Side-chain changes in a nanobody modelled against an Arc family DNA-binding protein

The target was an Arc family DNA-binding protein from Stenotrophomonas.

Target sequence: MTADAPHFKIRLPRTLKAKLDQASRLSGLSITAEIVYRLEDSFASIETKMLEHRFDELDTVNREIDDLQAFIDKGDADKQAIENARTQLQSLQRWHELLIDQVSHLTMEVSKQQEQSPPKRASRK

Starting nanobody sequence (both chains numbered sequentially): QVQLQESGGGLVQAGGSLRLSCAASGSISGFILATWYRQAPGKQREWVATMDFRGKTYYASSVEGRFTLSRDNAKNTVYLQMNSLKPEDTAVYYCNLWDGLLQYWGQGTQVTVSS

Computed backbone of the complex, before any changes:
């Protein structure tokens, strides 16, 4: 498999290498995977970049929802703090629904960008 | 050039389960997004689920909680586990891999859910 993958060497500025090292630690991906991802992302269409941004927003919102739910479920904060958290949770859940709608729209737009779609199945006459 | 082949479709009763497979002819560890779409007769193709390069998964509201994406890098395969199937899940399911520049599509696999 990898015998067909091209190799090349480049020298990176020290600060850029440090950024890649940090990104690798935070993501848990190899340095190579981080580089490949960022290079491929730089070629992405505007629609594809918007889609990737929406996925990052979804990940953030999902984490915030989980944190608020855990805070509410623990239940040892005062009553006003719990009520504030419930209101914030409701707002995040509405935002999550909007993000899902945007992702649905953007994925359809991305799917139309290249004529590599599978052939339509022919029906008999 | 990567080739994709979907499999695992078929006829199943409502409430049943199927696992779709998308087998790639090359490594899938370098793809940015792996996406399942579906298209019912007479309808537009719709997004079902996406896995990003980190392995995070995202689902359309209509399938959230019922469908699960996974991958096996050793087998170069992406899976869609479909549980609690409903008649409205009836469609041709297409696998798409995006590498940052090009999209690669499979031929599709038919899923039919009878009531």

All structures and changes in binding were computed by prediction, and none was measured in the laboratory.

Trial 1. After F53L+G100I, predicted affinity was lower than that of the parent sequence, here the starting nanobody. Binder Phe53 in CDR2 had packed against target Leu29 and Tyr37, while Gly100 in CDR3 had grazed target Glu40, Phe43 and Ala44. The variant could not be placed reliably and was discarded. Leucine may have covered less surface than the ring, or isoleucine may have crowded the space beside the glycine.

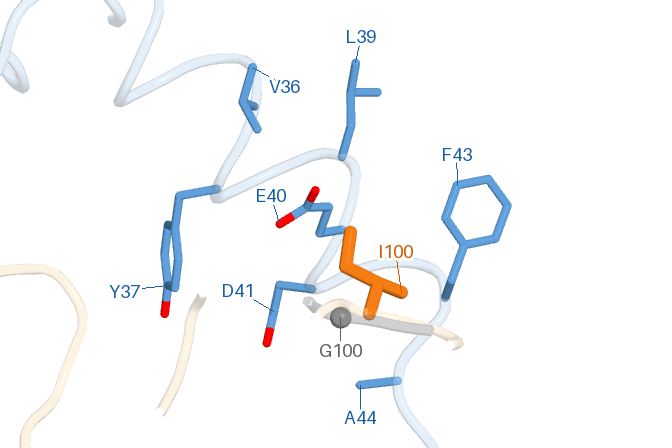
G100I overlaid on the parent pose near target Glu40, Phe43 and Ala44, with the old side chain gray, the new one orange and target residues blue. Dashes in these pictures mark polar contacts in a single prediction; the description keeps to bonds found in a majority of the models.

Trial 2. For Y58W+D99E, predicted binding was likely worse than that of the parent sequence. Binder Tyr58 in CDR2 had rested on target Phe55 and Leu58, and Asp99 in CDR3 had only brushed target Glu40. No dependable pose emerged, and neither change was kept. Tryptophan was possibly too bulky, while glutamate extended a negative charge near an acidic target residue.

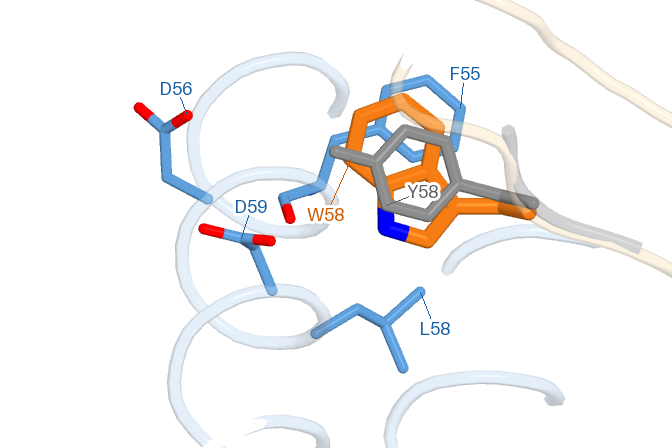
Y58W overlaid on the parent pose near target Phe55, Leu58 and Asp59.

Trial 3. Set against the parent sequence, the L33S+F53D variant was predicted to be inferior. Binder Leu33 in CDR1 had lain against target Phe55, and Phe53 against target Leu29 and Tyr37. Replacing both with small polar residues presumably gave up the benefit of burying nonpolar surface. The variant's placement was uncertain, and it was dropped.

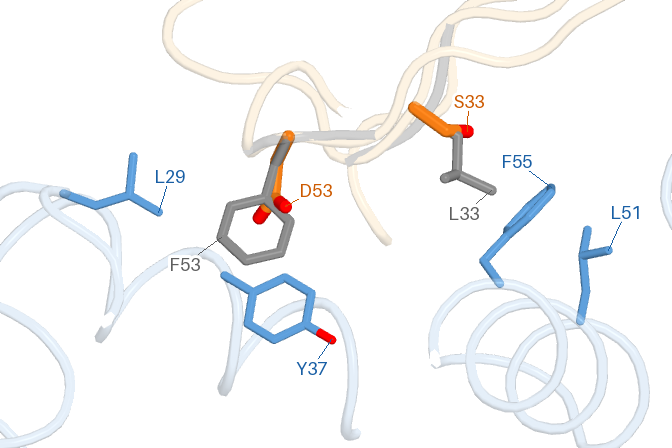
L33S+F53D overlaid on the parent pose near target Leu29, Tyr37, Leu51 and Phe55.

Trial 4. When the binder took on T50V+D99R, the result was a predicted loss of binding. Binder Thr50 in CDR2 had packed against target Phe55, and valine offered a similar shape without the hydroxyl. Arginine at 99 might have been expected to pair with target Glu40, yet no reliable complex was obtained. The old contacts did not explain the loss, and the parent sequence stayed.

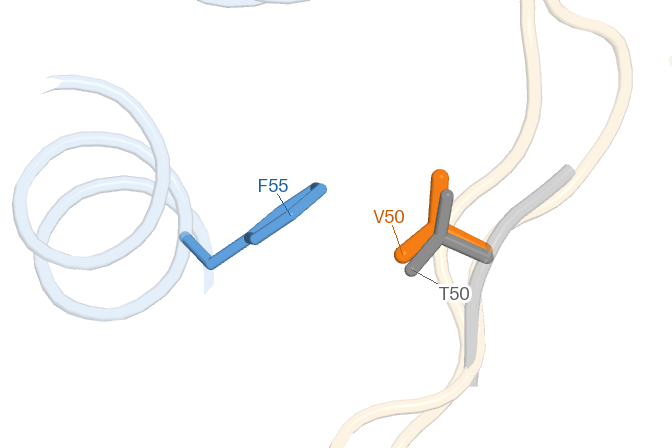
T50V overlaid on the parent pose beside target Phe55.

Trial 5. With I32T+Y58I in place, the parent sequence was roughly matched in predicted binding. Binder Ile32 in CDR1 had packed against target Tyr37, whereas threonine merely skimmed target Thr48. Isoleucine at 58 preserved the contacts with target Phe55 and Leu58 and added Val103. As the pose shifted, binder Leu33 reached target Leu51, binder Asp52 reached target Phe55, and binder Trp98 exchanged target Glu52 for Glu47. Gains and losses apparently cancelled, and the changes were not adopted.

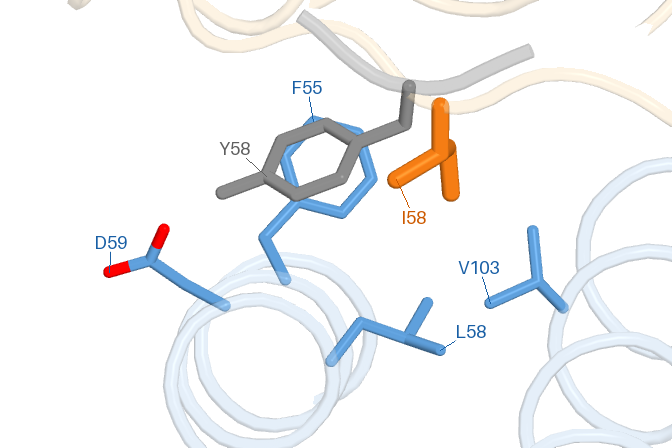
Y58I beside target Phe55, Leu58, Asp59 and Val103.

Trial 6. After I32Y+A34M, predicted affinity was about the same. In place of Ile32's contact with target Tyr37, the new tyrosine packed against target Glu52 and formed a hydrogen bond with it. Binder position 34, also in CDR1, made no lasting contact as either alanine or methionine. Position 32 thus seemed able to trade one partner for another, but the parent sequence was retained.

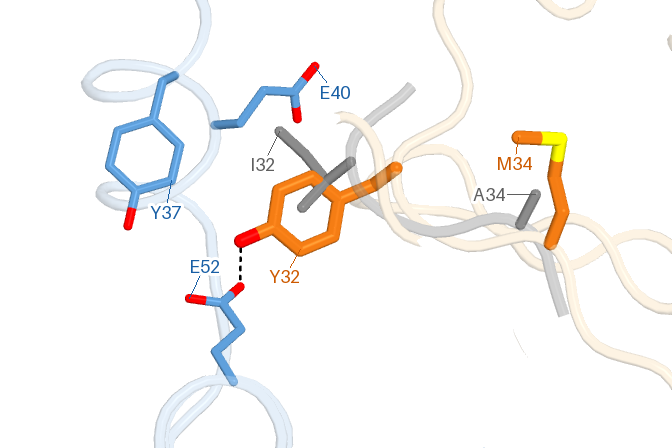
I32Y+A34M with target Tyr37, Glu40 and Glu52.

Trial 7. For D99N+Q103G, predicted binding was far better than that of the parent sequence. Binder Asn99 packed against target Glu40, which aspartate had only brushed, plausibly because the neutral amide removed a repulsion. Binder Gln103 in CDR3 had packed and hydrogen-bonded at target Val110 and formed a backbone hydrogen bond with Gln114, whereas glycine only grazed Gln114. Losing this side chain may have let the loop settle differently. In the shifted pose, binder Ile32 met target Asp41, and binder Tyr58 and Asn96 gained hydrogen bonds to target Asp59 and Gln114, respectively. Packing was lost between binder Lys56 and target Asp59, and between binder Trp98 and target Thr48 and Glu52. The two changes, whose contributions could not be separated, were carried forward as the new parent sequence.

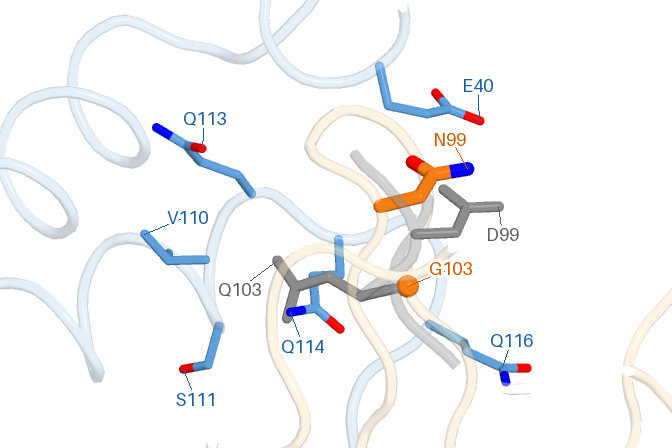
D99N+Q103G with target Glu40, Val110 and Gln114.

Trial 8. Compared with the new parent sequence, F53M+G100P was predicted to be far inferior. The backbone of binder Gly100 now formed a hydrogen bond with that of target Ser45 in a loop. Proline, which restricts the backbone and lacks an amide hydrogen, could have disrupted this bond. Methionine also replaced the flat ring lying on target Leu29 and Tyr37 with a flexible chain. The variant lacked a trustworthy pose and was discarded.

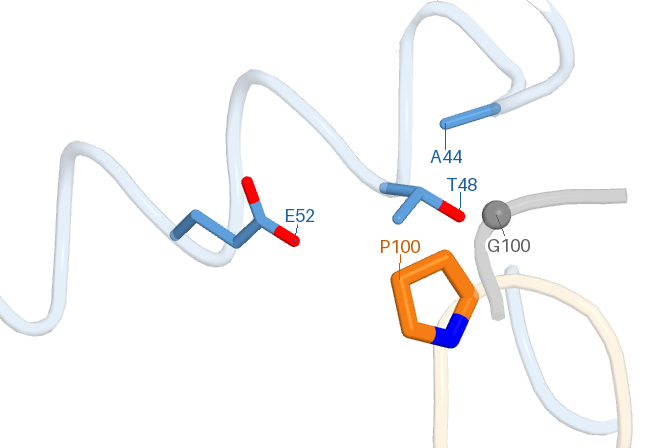
G100P near target Ala44, Thr48 and Glu52.

Trial 9. Introducing T50A+Y58F brought a large predicted loss of binding. Both binder residues had packed against target Phe55, and Tyr58 had also contacted target Leu58 and hydrogen-bonded to Asp59. Alanine offered less packing surface, and phenylalanine lacked the hydroxyl. Either could have mattered, although isoleucine at 58 had been tolerated before that hydrogen bond appeared. No clear binding mode was found, and both changes were rejected.

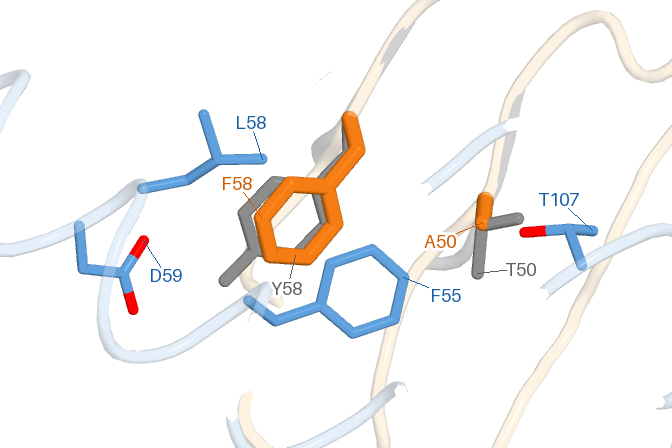
T50A+Y58F overlaid on the parent pose near target Phe55, Leu58, Asp59 and Thr107.

Trial 10. With T35S+N99R in place, the parent sequence remained by far the better predicted binder. Binder Thr35 in CDR1 had only lightly touched target Thr107, while Asn99 had packed against target Glu40. The variant could not be positioned with confidence. As in trial 4, an opposite charge at 99 brought no evident benefit, perhaps because arginine was too long, though it was never tested alone.

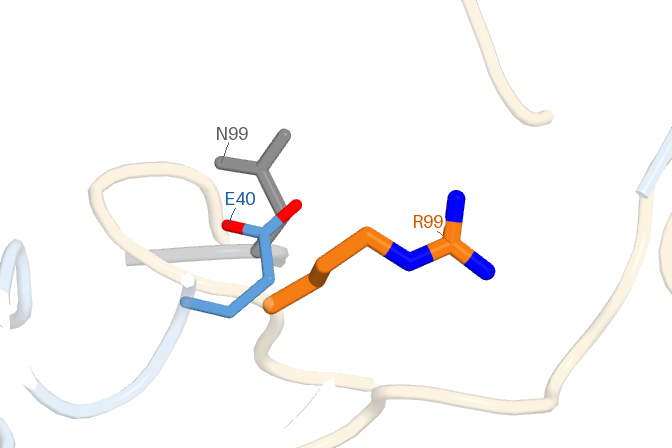
N99R beside target Glu40.

Trial 11. After W98R+G103Q, predicted affinity was much lower. Binder Trp98 in CDR3 had hydrogen-bonded to target Thr48 while packing against Val110 and Gln114, a combination suited to a broad ring bearing an NH group. Arginine could donate hydrogen bonds but probably could not supply the same surface, and restoring Gln103 undid part of trial 7. The pose became unreliable, and neither change was kept.

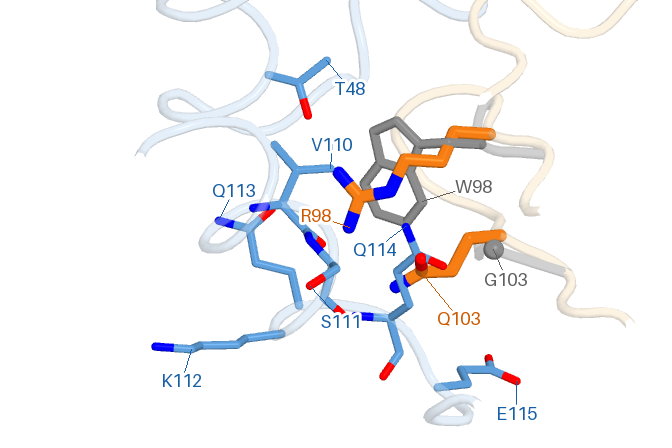
W98R+G103Q overlaid on the parent pose near target Thr48, Val110 and Gln114.

Trial 12. For G26R+G100R, predicted binding was far worse than that of the parent sequence. Binder Gly26 in CDR1 had made no regular contact, whereas Gly100 had held the backbone bond to target Ser45. The variant had no convincing placement and was dropped. Isoleucine, proline and arginine at 100 had now all appeared in weaker variants, suggesting a need for glycine's small size or flexibility.

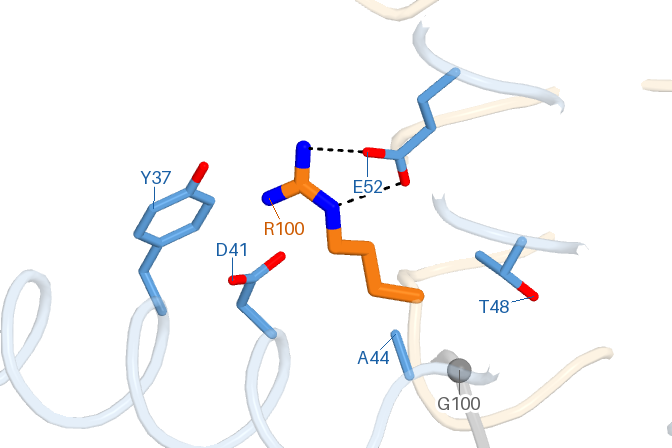
G100R near target Tyr37, Asp41, Ala44, Thr48 and Glu52.

Trial 13. Set against the parent sequence, the S27K+F53L variant was predicted to be greatly inferior. Binder Ser27 in CDR1 had only skimmed target Thr2, so the loss of the Phe53 ring from target Leu29 and Tyr37 seemed the likelier cause, in keeping with trial 1. Without a reliable pose, an effect of the lysine could not be excluded. The parent sequence stayed.

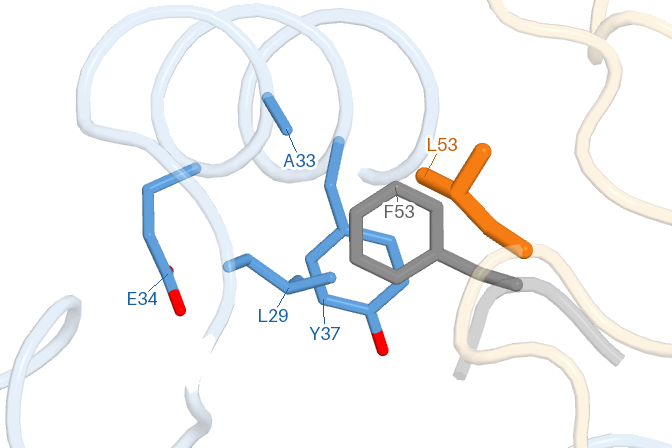
F53L near target Leu29, Ala33, Glu34 and Tyr37.

Trial 14. When the binder took on G26Q+N96S, a large loss of binding was predicted. Binder Asn96 in CDR3 had hydrogen-bonded to target Gln114, and the shorter serine may not have spanned the gap. Replacing Gly26, although it lay out of regular contact, could also have altered CDR1. The model settled on no firm arrangement, and both changes were discarded.

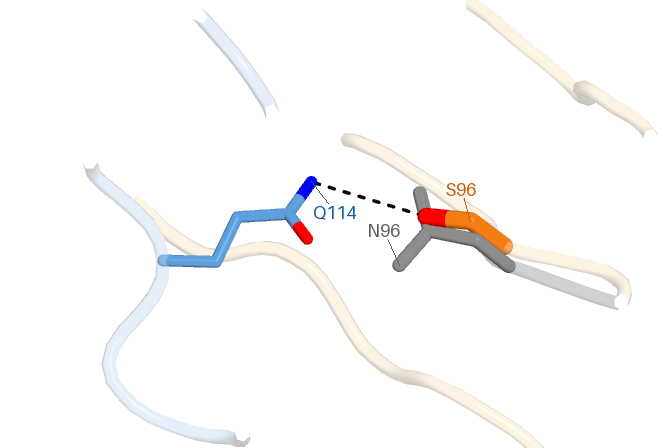
N96S beside target Gln114.

Trial 15. With L102I+G103Y in place, the parent sequence was predicted to bind far better than the variant. Binder Leu102 in CDR3 had made no persistent contact, and Gly103 had just reached target Gln114. The variant's pose was indeterminate. Tyrosine may have crowded this end of the target helix, which would fit the weaker predictions for designs carrying Gln103.

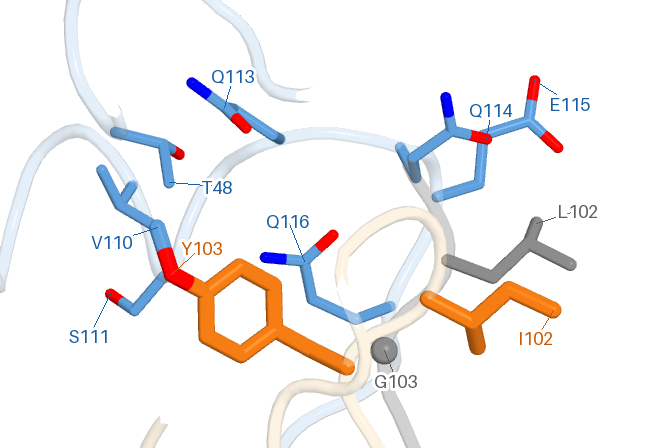
L102I+G103Y near target Val110, Ser111 and Gln114.

Trial 16. After F53I+N99D, predicted affinity was lower. A pose was obtained, but it had shifted. Binder Ile53 failed to maintain the contacts with target Leu29 and Tyr37, Asp99 lost target Glu40, and Ile32 left target Asp41. This was consistent with a preference for a ring at 53 and a neutral amide at 99, and the parent sequence was retained.

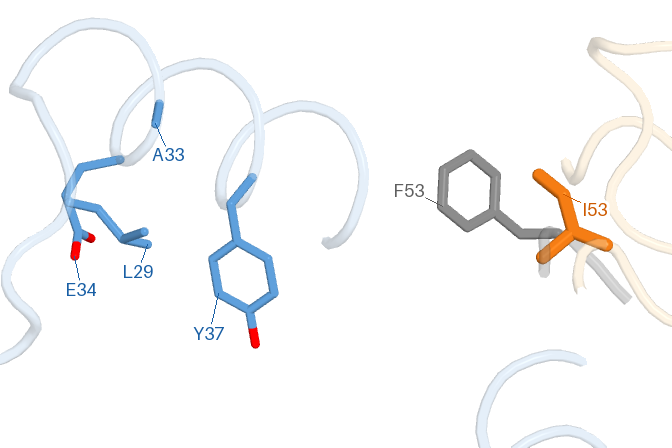
F53I near target Leu29, Ala33, Glu34 and Tyr37.

Trial 17. For A34I+L101T, predicted binding was better than that of the parent sequence. Binder Thr101 in CDR3 packed against target Phe43, whereas leucine had made no stable contact. Position 34 still lacked a steady partner, so any effect of isoleucine was probably indirect. Binder Asn99 gained a hydrogen bond to target Glu40, and binder Ile32 and Phe53 reached target Glu52 and Glu34, respectively. The shorter threonine may have let the loop sit closer. Both changes entered the parent sequence.

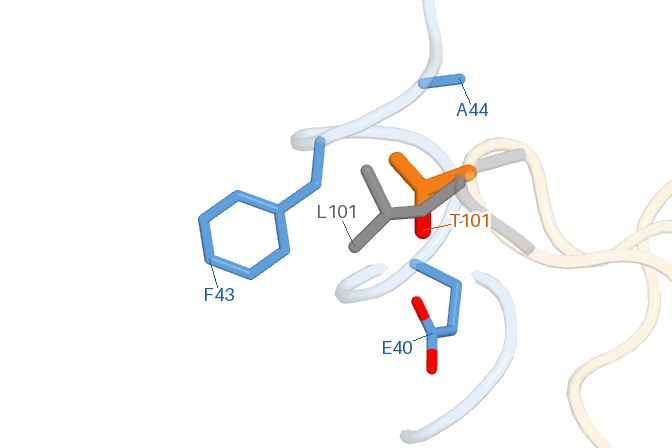
L101T with target Glu40, Phe43 and Ala44.

Trial 18. Set against that parent sequence, the S27F+D52T variant was predicted to be superior. Binder Ser27 had grazed target Met1, while the larger phenylalanine packed against target Asp4. In CDR2, Asp52 had lacked a steady contact, but Thr52 packed against target Phe55, whose ring probably suited a neutral, methyl-bearing neighbor. Binder Arg54 switched its salt bridge from target Asp56 to Glu34 and packed against target Tyr37, although it came near the like charge of target Arg38. Binder Ile32 lost target Glu52, and binder Leu33 lost target Phe55. Both changes were kept.

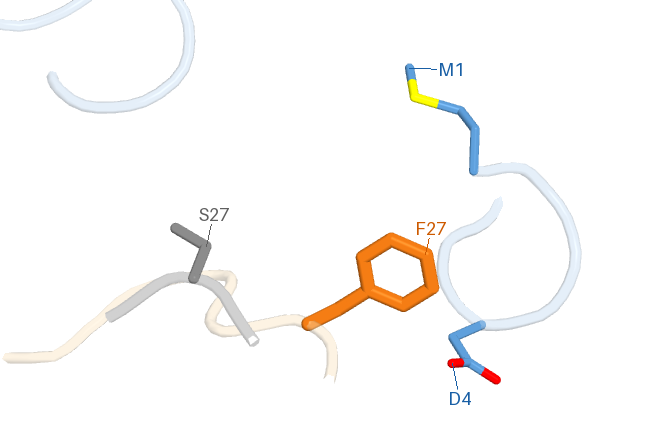
S27F near target Met1 and Asp4, with the earlier binder overlaid on the new pose.

The best design overall combined S27F+A34I+D52T+D99N+L101T+Q103G. It had a confidently modelled interface and was predicted to bind far better than the starting nanobody.

Final sequence: QVQLQESGGGLVQAGGSLRLSCAASGFISGFILITWYRQAPGKQREWVATMTFRGKTYYASSVEGRFTLSRDNAKNTVYLQMNSLKPEDTAVYYCNLWNGTLGYWGQGTQVTVSS

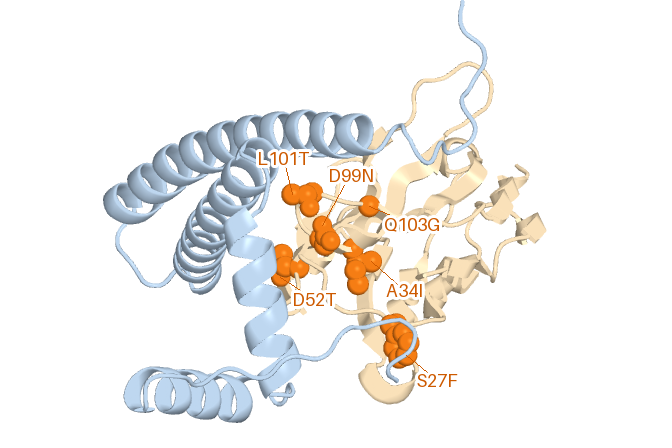
The final complex, with the target pale blue, the binder pale orange and the side chains that differ from the start shown as orange spheres.

Because every trial paired two changes, preferences at single positions remained inferences. The predictions favored covering target Phe55 with uncharged side chains, here binder Thr50, Thr52 and Tyr58, with Tyr58 and Lys56 also engaging target Asp59. They favored aromatic Phe53 against target Leu29 and Tyr37, with binder Arg54 paired to target Glu34. The target helix from Val103 to Gln114 was held by binder framework residues Tyr37, Arg45, Trp47 and Trp105, which were never varied.

In CDR3, the predictions favored Asn96 for hydrogen bonding to target Gln114, the broad ring of Trp98 between target Thr48 and Val110, neutral Asn99 beside target Glu40, and glycine at 100 and 103. Phe27, Ile34 and Thr101 accompanied the later gains, though only Phe27 made a firm contact in the final model. The predictions argued against nonaromatic residues at 53, either charge at 99, smaller residues at 96, and added bulk or rigidity at the two CDR3 glycines.